# Mutating an antibody against an archaeal cofactor biosynthesis protein

The target is a dinitrogenase iron-molybdenum cofactor biosynthesis domain-containing protein from Archaea.

Target sequence: MTGDKGRVAISATGASIEGEMDHHFGRCRCFAIAEGEHMLTIENTARDASEGAGVKAAQLMIDNRVDVVITGSLGPKASQVLEEAGIRSFVGISGKVADVLERYRKGRLEASSGDSRDRDVQRKDRDDSLRTH

Starting antibody Fv, numbered sequentially along each chain: VH: EVQLVESGGGLVQPGGSLRLSCAASGFTLSDYFMHWVRQAPGKGLEWLGEIRASFGRTDYADSVKGRFTISADTSKNTAYLQMNSLRAEDTAVYYCARPDPGQPPGVLAYWGQGTLVTVSS VL: DIQMTQSPSSLSASVGDRVTITCRASQDIVISLAWYQQKPGKAPKLLIYSADTLQSGVPSRFSGSGSGTDFTLTISSLQPEDFATYYCQQWFKRPLTFGQGTKVEIK

Structure prediction before any mutation:
């Protein structure tokens, strides 16, 4: 399973791992970042951006050397940035941060848990103007 | 006071091995991604790899993968670069570096003075 | 791997000149770009990170701009201590990669 030595970011409503995930990647309140037994919470400084919150949040993941993102919803531009940076994402996930992290570590996380990019592939084919293939 | 001091450079024959040290003081090395970067005489900068010592996480450039190993000894607050199967093109000044607190781990804010490795018969 | 290409490779300028150096990434790196200055026999010195953020202690005549694939380092009024080689570097993904360098020489 990937991520046993990686940094995992979960969009969160607060600092407590017993709290709930926040649904929107770009506009979430904060990110809970796990690395081994260590947890830290970072404020989502992209949350109040007038535009491009998803891309700015993706940059925040890059700036924190995140390997995996777990969130409820992820915009197409943010998804593209994460993918290009080599950051794997799990979308459509909800629940308590602690429970979601445990499911990820046990390999039980579903939704977009595979390396499949069905959602992104359809989107990516029509969004190639951002990448100038 | 924050310091990074590389050591262990010298003259080595092709095919030989050498271990470089990056001794850290004024901060806890295992709290940072520590990087190795080299510069061949008259040439540009080449990133070699990194380590996150508290988790044993490493990444390497393709040019050195399989020949070089990055490790750390947290009790000595020191990172290491083990270089095997050395070639003439490995001749360079070798630096270690780290970000400042709060900066992205890929930003190289603090650098040691470097140590010279010469690979020559 | 992300290739970083600097332009020009070298330039000659006089004290007081405005100097512009460009860096192009082979893919979109958003703002994951830093600039370094290096003088002979010395380690590189960080000037700018995240495309436009000035490192503490760096004079305000240095500025950075750009996002995506095209980035610029500007020295608004070149000083004698600014004759050096300048490198861009990305951290968007591993491996970290540098541009080939731009040597700024006195005219």
């Amino acid at each position: 399973m990937t991520g046993d030595k990686g940094r995992v970011a979960i969009s969160a409503t607060g600092a407590s791992i017993e709290g709930e995930m926040d649904h929107h990647f770009g506009r979430c309140r904060c990110f809970a970042i796990a690395e081994g037994e260590h947890m830290l919470t970072i404020e989502n400084t992209a949350r109040d951006a007038s535009e491009g919150a998803g891309v700015k949040a993706a940059q925040l993941m890059i700036d924190n050397r995140v390997d995996v993102v777990i969130t409820g919803s992820l915009g197409p531009k943010a998804s593209q940035v994460l993918e290009e940076a080599g950051i794997r994402s799990f979308v459509g996930i909800s629940g308590k941060v602690a429970d979601v992290l445990e499911r990820y570590r046990k390999g039980r996380l579903e939704a977009s848990s595979g390396d499949s990019r069905d959602r992104d592939v359809q989107r990516k084919d029509r969004d190639d103007s951002l990448r100038t293939h | 006071e924050v310091q990074l001091v590389e050591s262990g450079g010298g003259l080595v024959q092709p095919g030989g091995s050498l271990r470089l040290s990056c001794a850290a003081s004024g901060f806890t090395l295992s709290d940072y991604f520590m990087h190795w970067v080299r510069q061949a005489p008259g040439k540009g900068l080449e990133w070699l790899g990194e380590i996150r010592a508290s988790f044993g996480r490493t990444d390497y450039a393709d040019s050195v993968k399989g020949r070089f190993t990055i490790s750390a000894d947290t009790s000595k607050n020191t990172a290491y670069l083990q270089m095997n199967s050395l070639r003439a093109e490995d001749t360079a000044v070798y630096y270690c570096a780290r970000p400042d607190p709060g900066q992205p781990p890929g930003v190289l804010a603090y650098w040691g003075q470097g140590t010279l490795v010469t690979v020559s018969s | 791997d992300i290739q970083m290409t600097q332009s020009p490779s070298s330039l000659s300028a006089s004290v007081g000149d405005r100097v512009t150096i460009t860096c192009r990434a082979s893919q979109d790196i958003v703002i994951s770009l830093a600039w370094y200055q290096q003088k002979p026999g010395k380690a590189p010195k960080l000037l700018i990170y995240s495309a436009d953020t000035l490192q503490s202690g760096v004079p305000s005549r240095f500025s950075g701009s750009g996002s995506g694939t095209d980035f610029t380092l500007t020295i608004s009024s070149l000083q004698p201590e600014d004759f050096a080689t300048y490198y861009c570097q990305q951290w968007f993904k591993r491996p970290l990669t540098f541009g080939q360098g731009t040597k700024v020489e006195i005219k």

Every structure and every effect on binding described here is computed rather than measured.

Round 1. What does heavy F55I do in CDR-H2, where the phenylalanine rests against target E35, G36 and H38? Prediction: The mutation is strongly disfavored by the calculation, and the starting design remains the template. No reliable binding geometry emerges, perhaps because branched isoleucine fits this surface differently from a flat ring.

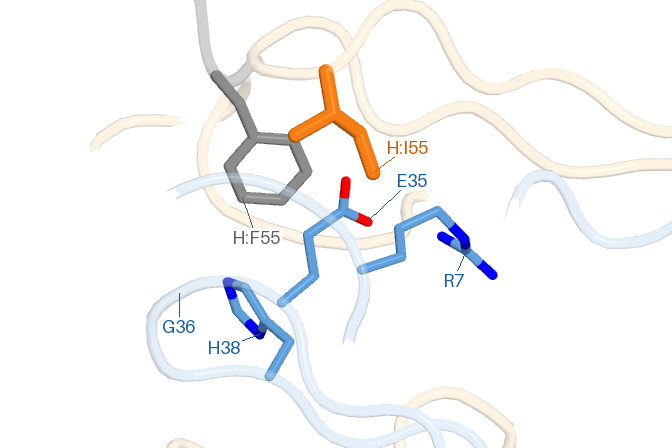
Heavy F55I near target E35, G36 and H38, with the old side chain in gray, the new one in orange and target residues in blue. These views use one predicted model apiece and draw its polar contacts as dashes; only those that persist from model to model count as bonds in the text.

Round 2. Light F92, in CDR-L3, nestles against target I62, V81, E84 and A85. How does light F92Y fare? Prediction: It is a far poorer predicted binder, with no dependable placement on the target. This helical patch is mostly nonpolar, so the added hydroxyl may lose its water without finding a hydrogen bond partner.

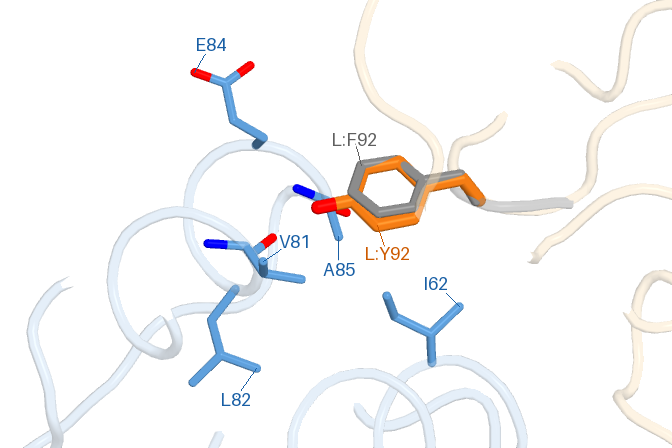
Light F92Y, overlaid on the template's pose beside target I62, V81, E84 and A85.

Round 3. Heavy R52, in CDR-H2, forms a salt bridge with target E35 but also lies near the positive target R7. What comes of heavy R52Y? Prediction: The swap is predicted to be highly deleterious, leaving the complex uncertain. Attraction to E35 probably matters more than any relief from repulsion by R7.

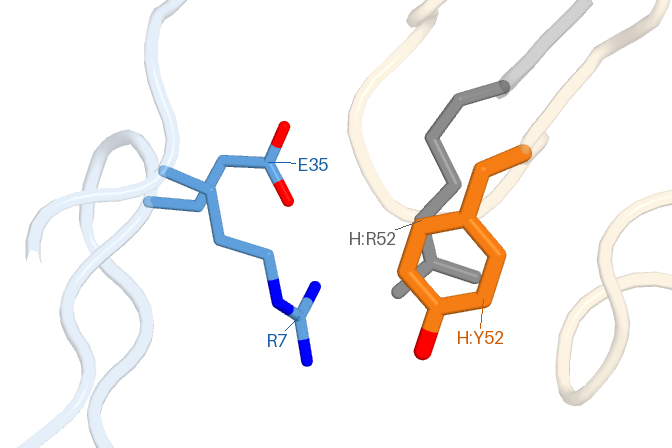
Heavy R52Y with target R7 and E35.

Round 4. What if heavy F55W enlarges the ring that touches target E35, G36 and H38? Prediction: The calculation heavily disfavors it and settles on no clear arrangement. The indole may be hard to accommodate, although the smaller isoleucine also fares badly, so bulk cannot be the whole explanation.

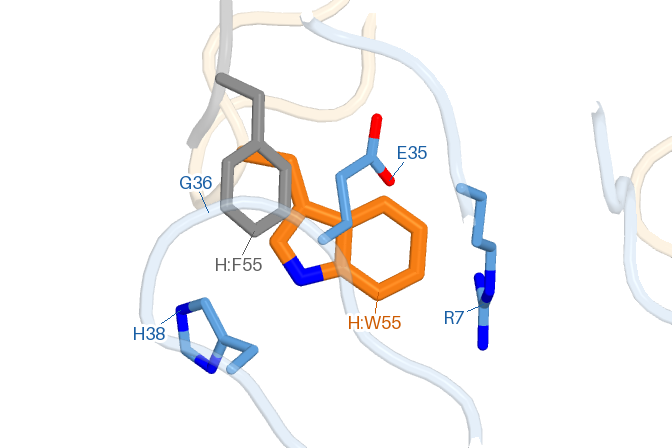
Heavy F55W beside target E35, G36 and H38.

Round 5. How does heavy F55V compare, putting a short branched side chain in place of that ring against target E35, G36 and H38? Prediction: This is a better predicted binder, and it becomes the template. Valine touches only E35, while heavy R52 now packs against E35 as well as pairing with its charge. Valine may let that pair settle closer together, but the contacts do not explain why isoleucine, just one carbon larger, behaves so differently.

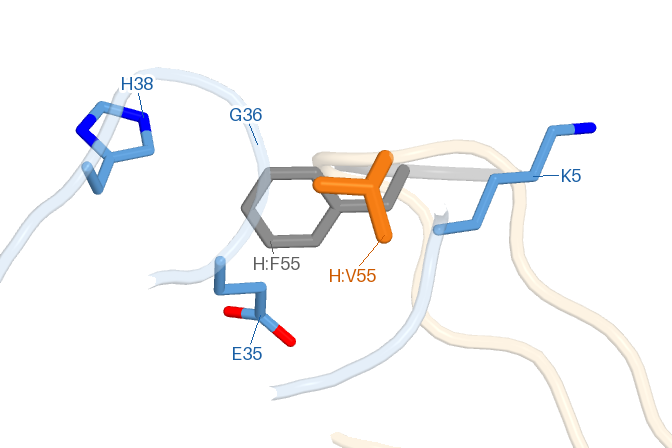
Heavy F55V with target K5, E35, G36 and H38.

Round 6. Heavy Y32, in CDR-H1, makes no consistent contact with the target. What happens when heavy Y32F removes its hydroxyl? Prediction: The mutation is predicted to be beneficial and joins heavy F55V in the template. Phenylalanine makes no lasting contact either, so the interface offers no explanation. An indirect effect on loop shape is possible.

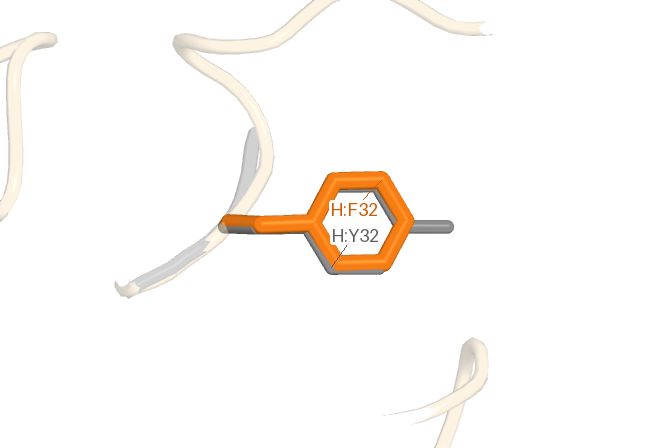
Heavy Y32F, with no target residue near enough to show.

Round 7. Heavy R57, in CDR-H2, pairs with target D67 while sitting close to the like-charged target R65. What does reversing its charge with heavy R57E do? Prediction: The reversal is strongly disfavored, and the calculation finds no convincing complex. Glutamate could in principle attract R65, but turning the D67 salt bridge into a repulsion likely costs more.

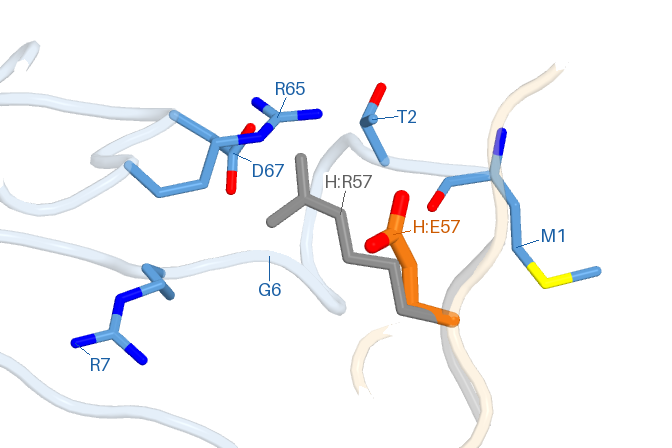
Heavy R57E, placed on the template's pose near target R7, R65 and D67.

Round 8. Heavy P104, in CDR-H3, leans on target D63. How does adding a positive charge through heavy P104K play out? Prediction: The variant is a poorer predicted binder. Lysine keeps the contact and adds a salt bridge to D63, but heavy D59 loses its bridge to target R65, and heavy R57 is no longer near R65. That rearrangement, or the loss of proline's rigidity, may outweigh the new pair.

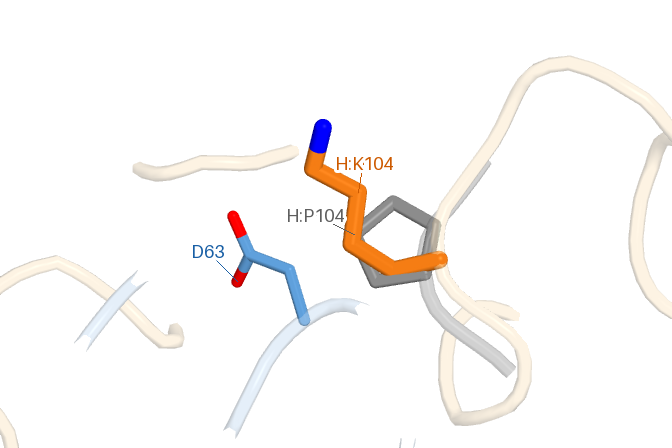
Heavy P104K next to target D63.

Round 9. Light S32, in CDR-L1, hydrogen bonds to target Q59. What is the effect of light S32H? Prediction: Histidine is predicted to be severely deleterious, and the binding mode becomes unclear. It can form hydrogen bonds too, but its ring probably needs more room than this spot allows.

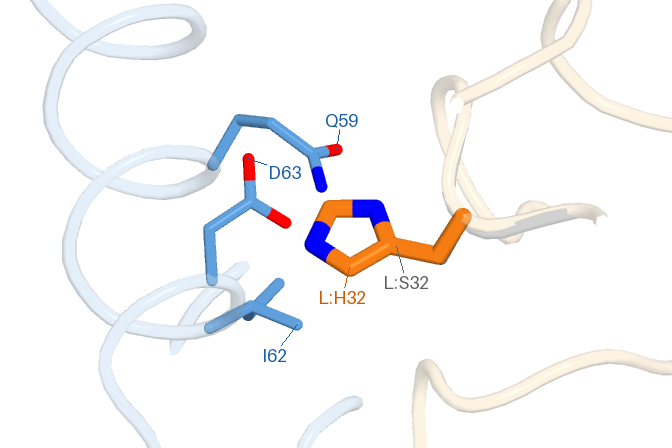
Light S32H, overlaid on the template's pose with target Q59, I62 and D63.

Round 10. What about heavy P104A, which trades the proline against target D63 for a small, uncharged residue? Prediction: The result is a much poorer predicted binder that cannot be placed reliably. Since lysine and alanine both lose ground, proline's restraint on the CDR-H3 backbone may be what counts.

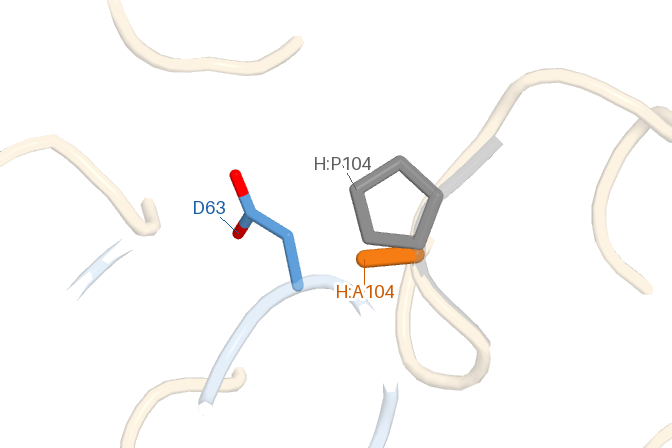
Heavy P104A, set on the template's pose beside target D63.

Round 11. Heavy D59, in CDR-H2, makes a salt bridge with target R65. How does the design respond to heavy D59Q? Prediction: The calculation sharply disfavors the mutation and yields no trustworthy geometry. Glutamine is longer and neutral, and it may leave too little negative charge where arginines from both partners gather.

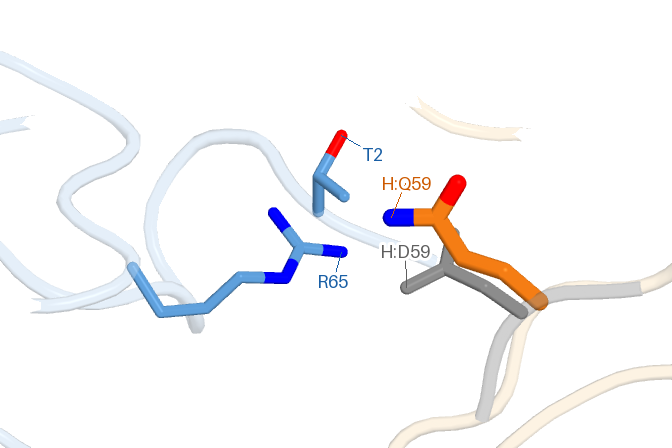
Heavy D59Q, overlaid on the template's pose near target T2 and R65.

Round 12. Light W91, in CDR-L3, hydrogen bonds to target D63. What follows from light W91D? Prediction: It is predicted to be very deleterious, with no well-defined complex. The likely trouble is that aspartate removes a hydrogen bond donor and brings a negative charge up to the acidic D63.

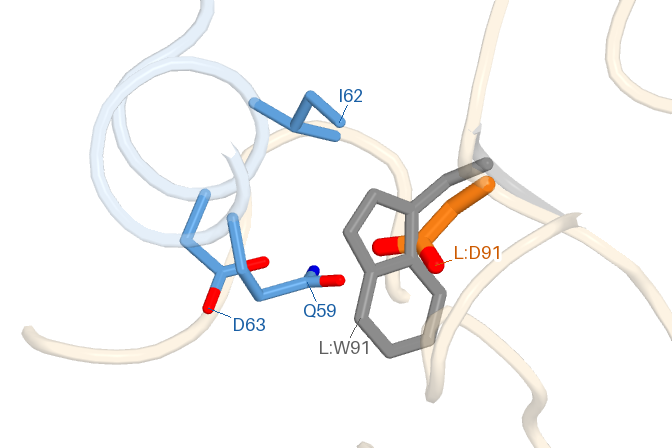
Light W91D, placed on the template's pose with target Q59, I62 and D63.

Round 13. Heavy P105, in CDR-H3, lies against target R65. What does heavy P105L change? Prediction: Leucine is favored by the calculation and enters the template alongside heavy Y32F/F55V. It touches both target N64 and R65, and its backbone hydrogen bonds to the backbone of target D63. Unlike proline, leucine has a backbone NH to donate, so the gain plausibly comes from that bond and the broader packing.

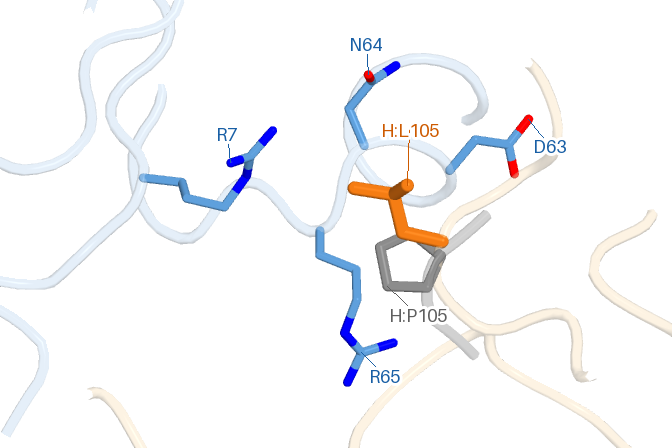
Heavy P105L among target R7, D63, N64 and R65.

Round 14. How does light S32N fare, with an amide replacing the hydroxyl that bonds to target Q59? Prediction: Asparagine makes a far poorer predicted binder, whose position on the target is uncertain. Both larger polar replacements fare badly, suggesting that the site depends on serine's small size or exact bonding geometry.

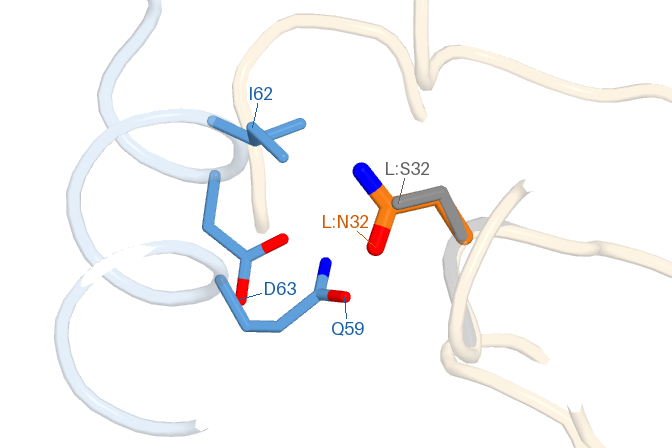
Light S32N, set on the template's pose near target Q59, I62 and D63.

Round 15. Heavy F33, in CDR-H1, rests on target R7 and R65 in the current template. What if heavy F33D puts an acid there? Prediction: The mutation is predicted to be roughly neutral, and the template keeps phenylalanine. Aspartate only grazes R65, so general attraction to the nearby arginines may just offset the lost ring packing.

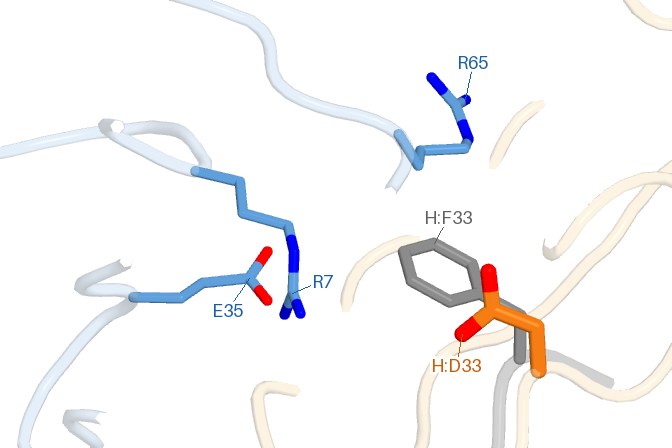
Heavy F33D with target R7, E35 and R65.

Round 16. Heavy E50, in CDR-H2, forms a salt bridge to target R65. What happens when heavy E50D shortens the side chain by one carbon? Prediction: The calculation strongly disfavors it, and no clear binding mode remains. Because the charge is unchanged, glutamate's reach is probably what the bridge needs.

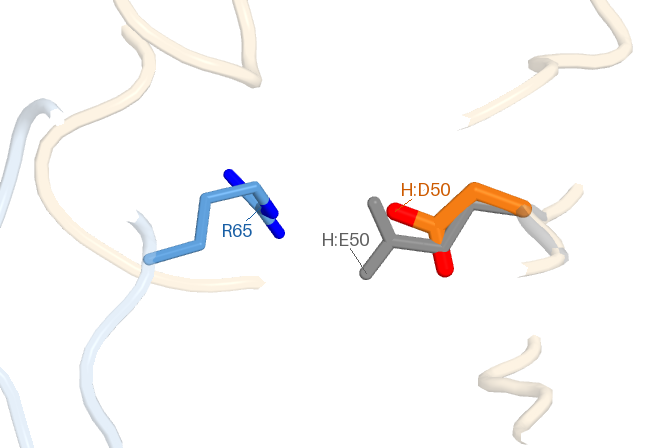
Heavy E50D, overlaid on the template's pose beside target R65.

Round 17. Light W91 now touches target I62 as well as bonding to target D63. How does another polar aromatic do, in light W91Y? Prediction: Tyrosine is predicted to be highly deleterious, leaving the complex poorly defined. Taken with the aspartate result, this suggests that the indole supplies a particular combination of shape and donor position.

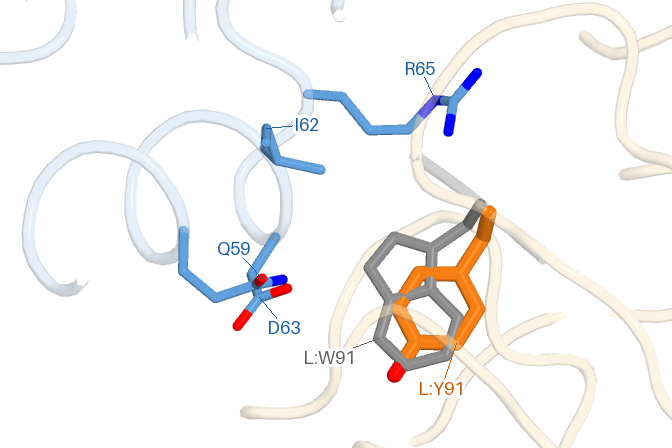
Light W91Y, placed on the template's pose with target Q59, I62, D63 and R65.

The best design overall carries heavy Y32F/F55V/P105L and an unchanged light chain. It is a far better predicted binder than the starting antibody, and its interface is modelled with confidence.

Final sequence: VH: EVQLVESGGGLVQPGGSLRLSCAASGFTLSDFFMHWVRQAPGKGLEWLGEIRASVGRTDYADSVKGRFTISADTSKNTAYLQMNSLRAEDTAVYYCARPDPGQPLGVLAYWGQGTLVTVSS VL: DIQMTQSPSSLSASVGDRVTITCRASQDIVISLAWYQQKPGKAPKLLIYSADTLQSGVPSRFSGSGSGTDFTLTISSLQPEDFATYYCQQWFKRPLTFGQGTKVEIK

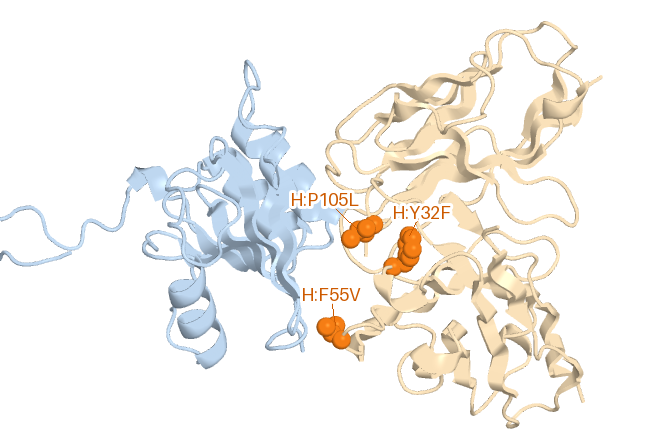
The whole final complex, with the target in pale blue, the binder in pale orange and the heavy Y32F/F55V/P105L side chains as orange spheres.

Against this target, the predictions favor well-placed complementary charges in CDR-H2: glutamate at heavy 50 for target R65, arginine at heavy 52 for target E35 and arginine at heavy 57 for target D67. Aspartate is preferred to glutamine at heavy 59, although its salt bridge is absent from the final model. An extra opposite charge does not automatically help, as heavy P104K and heavy F33D show.

Along the target's helices, the predictions favor a small serine at light 32 for Q59, tryptophan at light 91 for I62 and D63, and a nonpolar phenylalanine at light 92 for the patch around V81 and A85. In CDR-H3, they favor proline at heavy 104 but leucine at heavy 105, which adds packing and a backbone hydrogen bond. Valine is the best residue tried at heavy 55, and phenylalanine is preferred at heavy 32 without any steady contact.

The changes to avoid, by these predictions, are removing, reversing or shortening the CDR-H2 charges, putting isoleucine or tryptophan at heavy 55, enlarging light 32, and treating tyrosine as a safe substitute for the aromatics at light 91 and 92.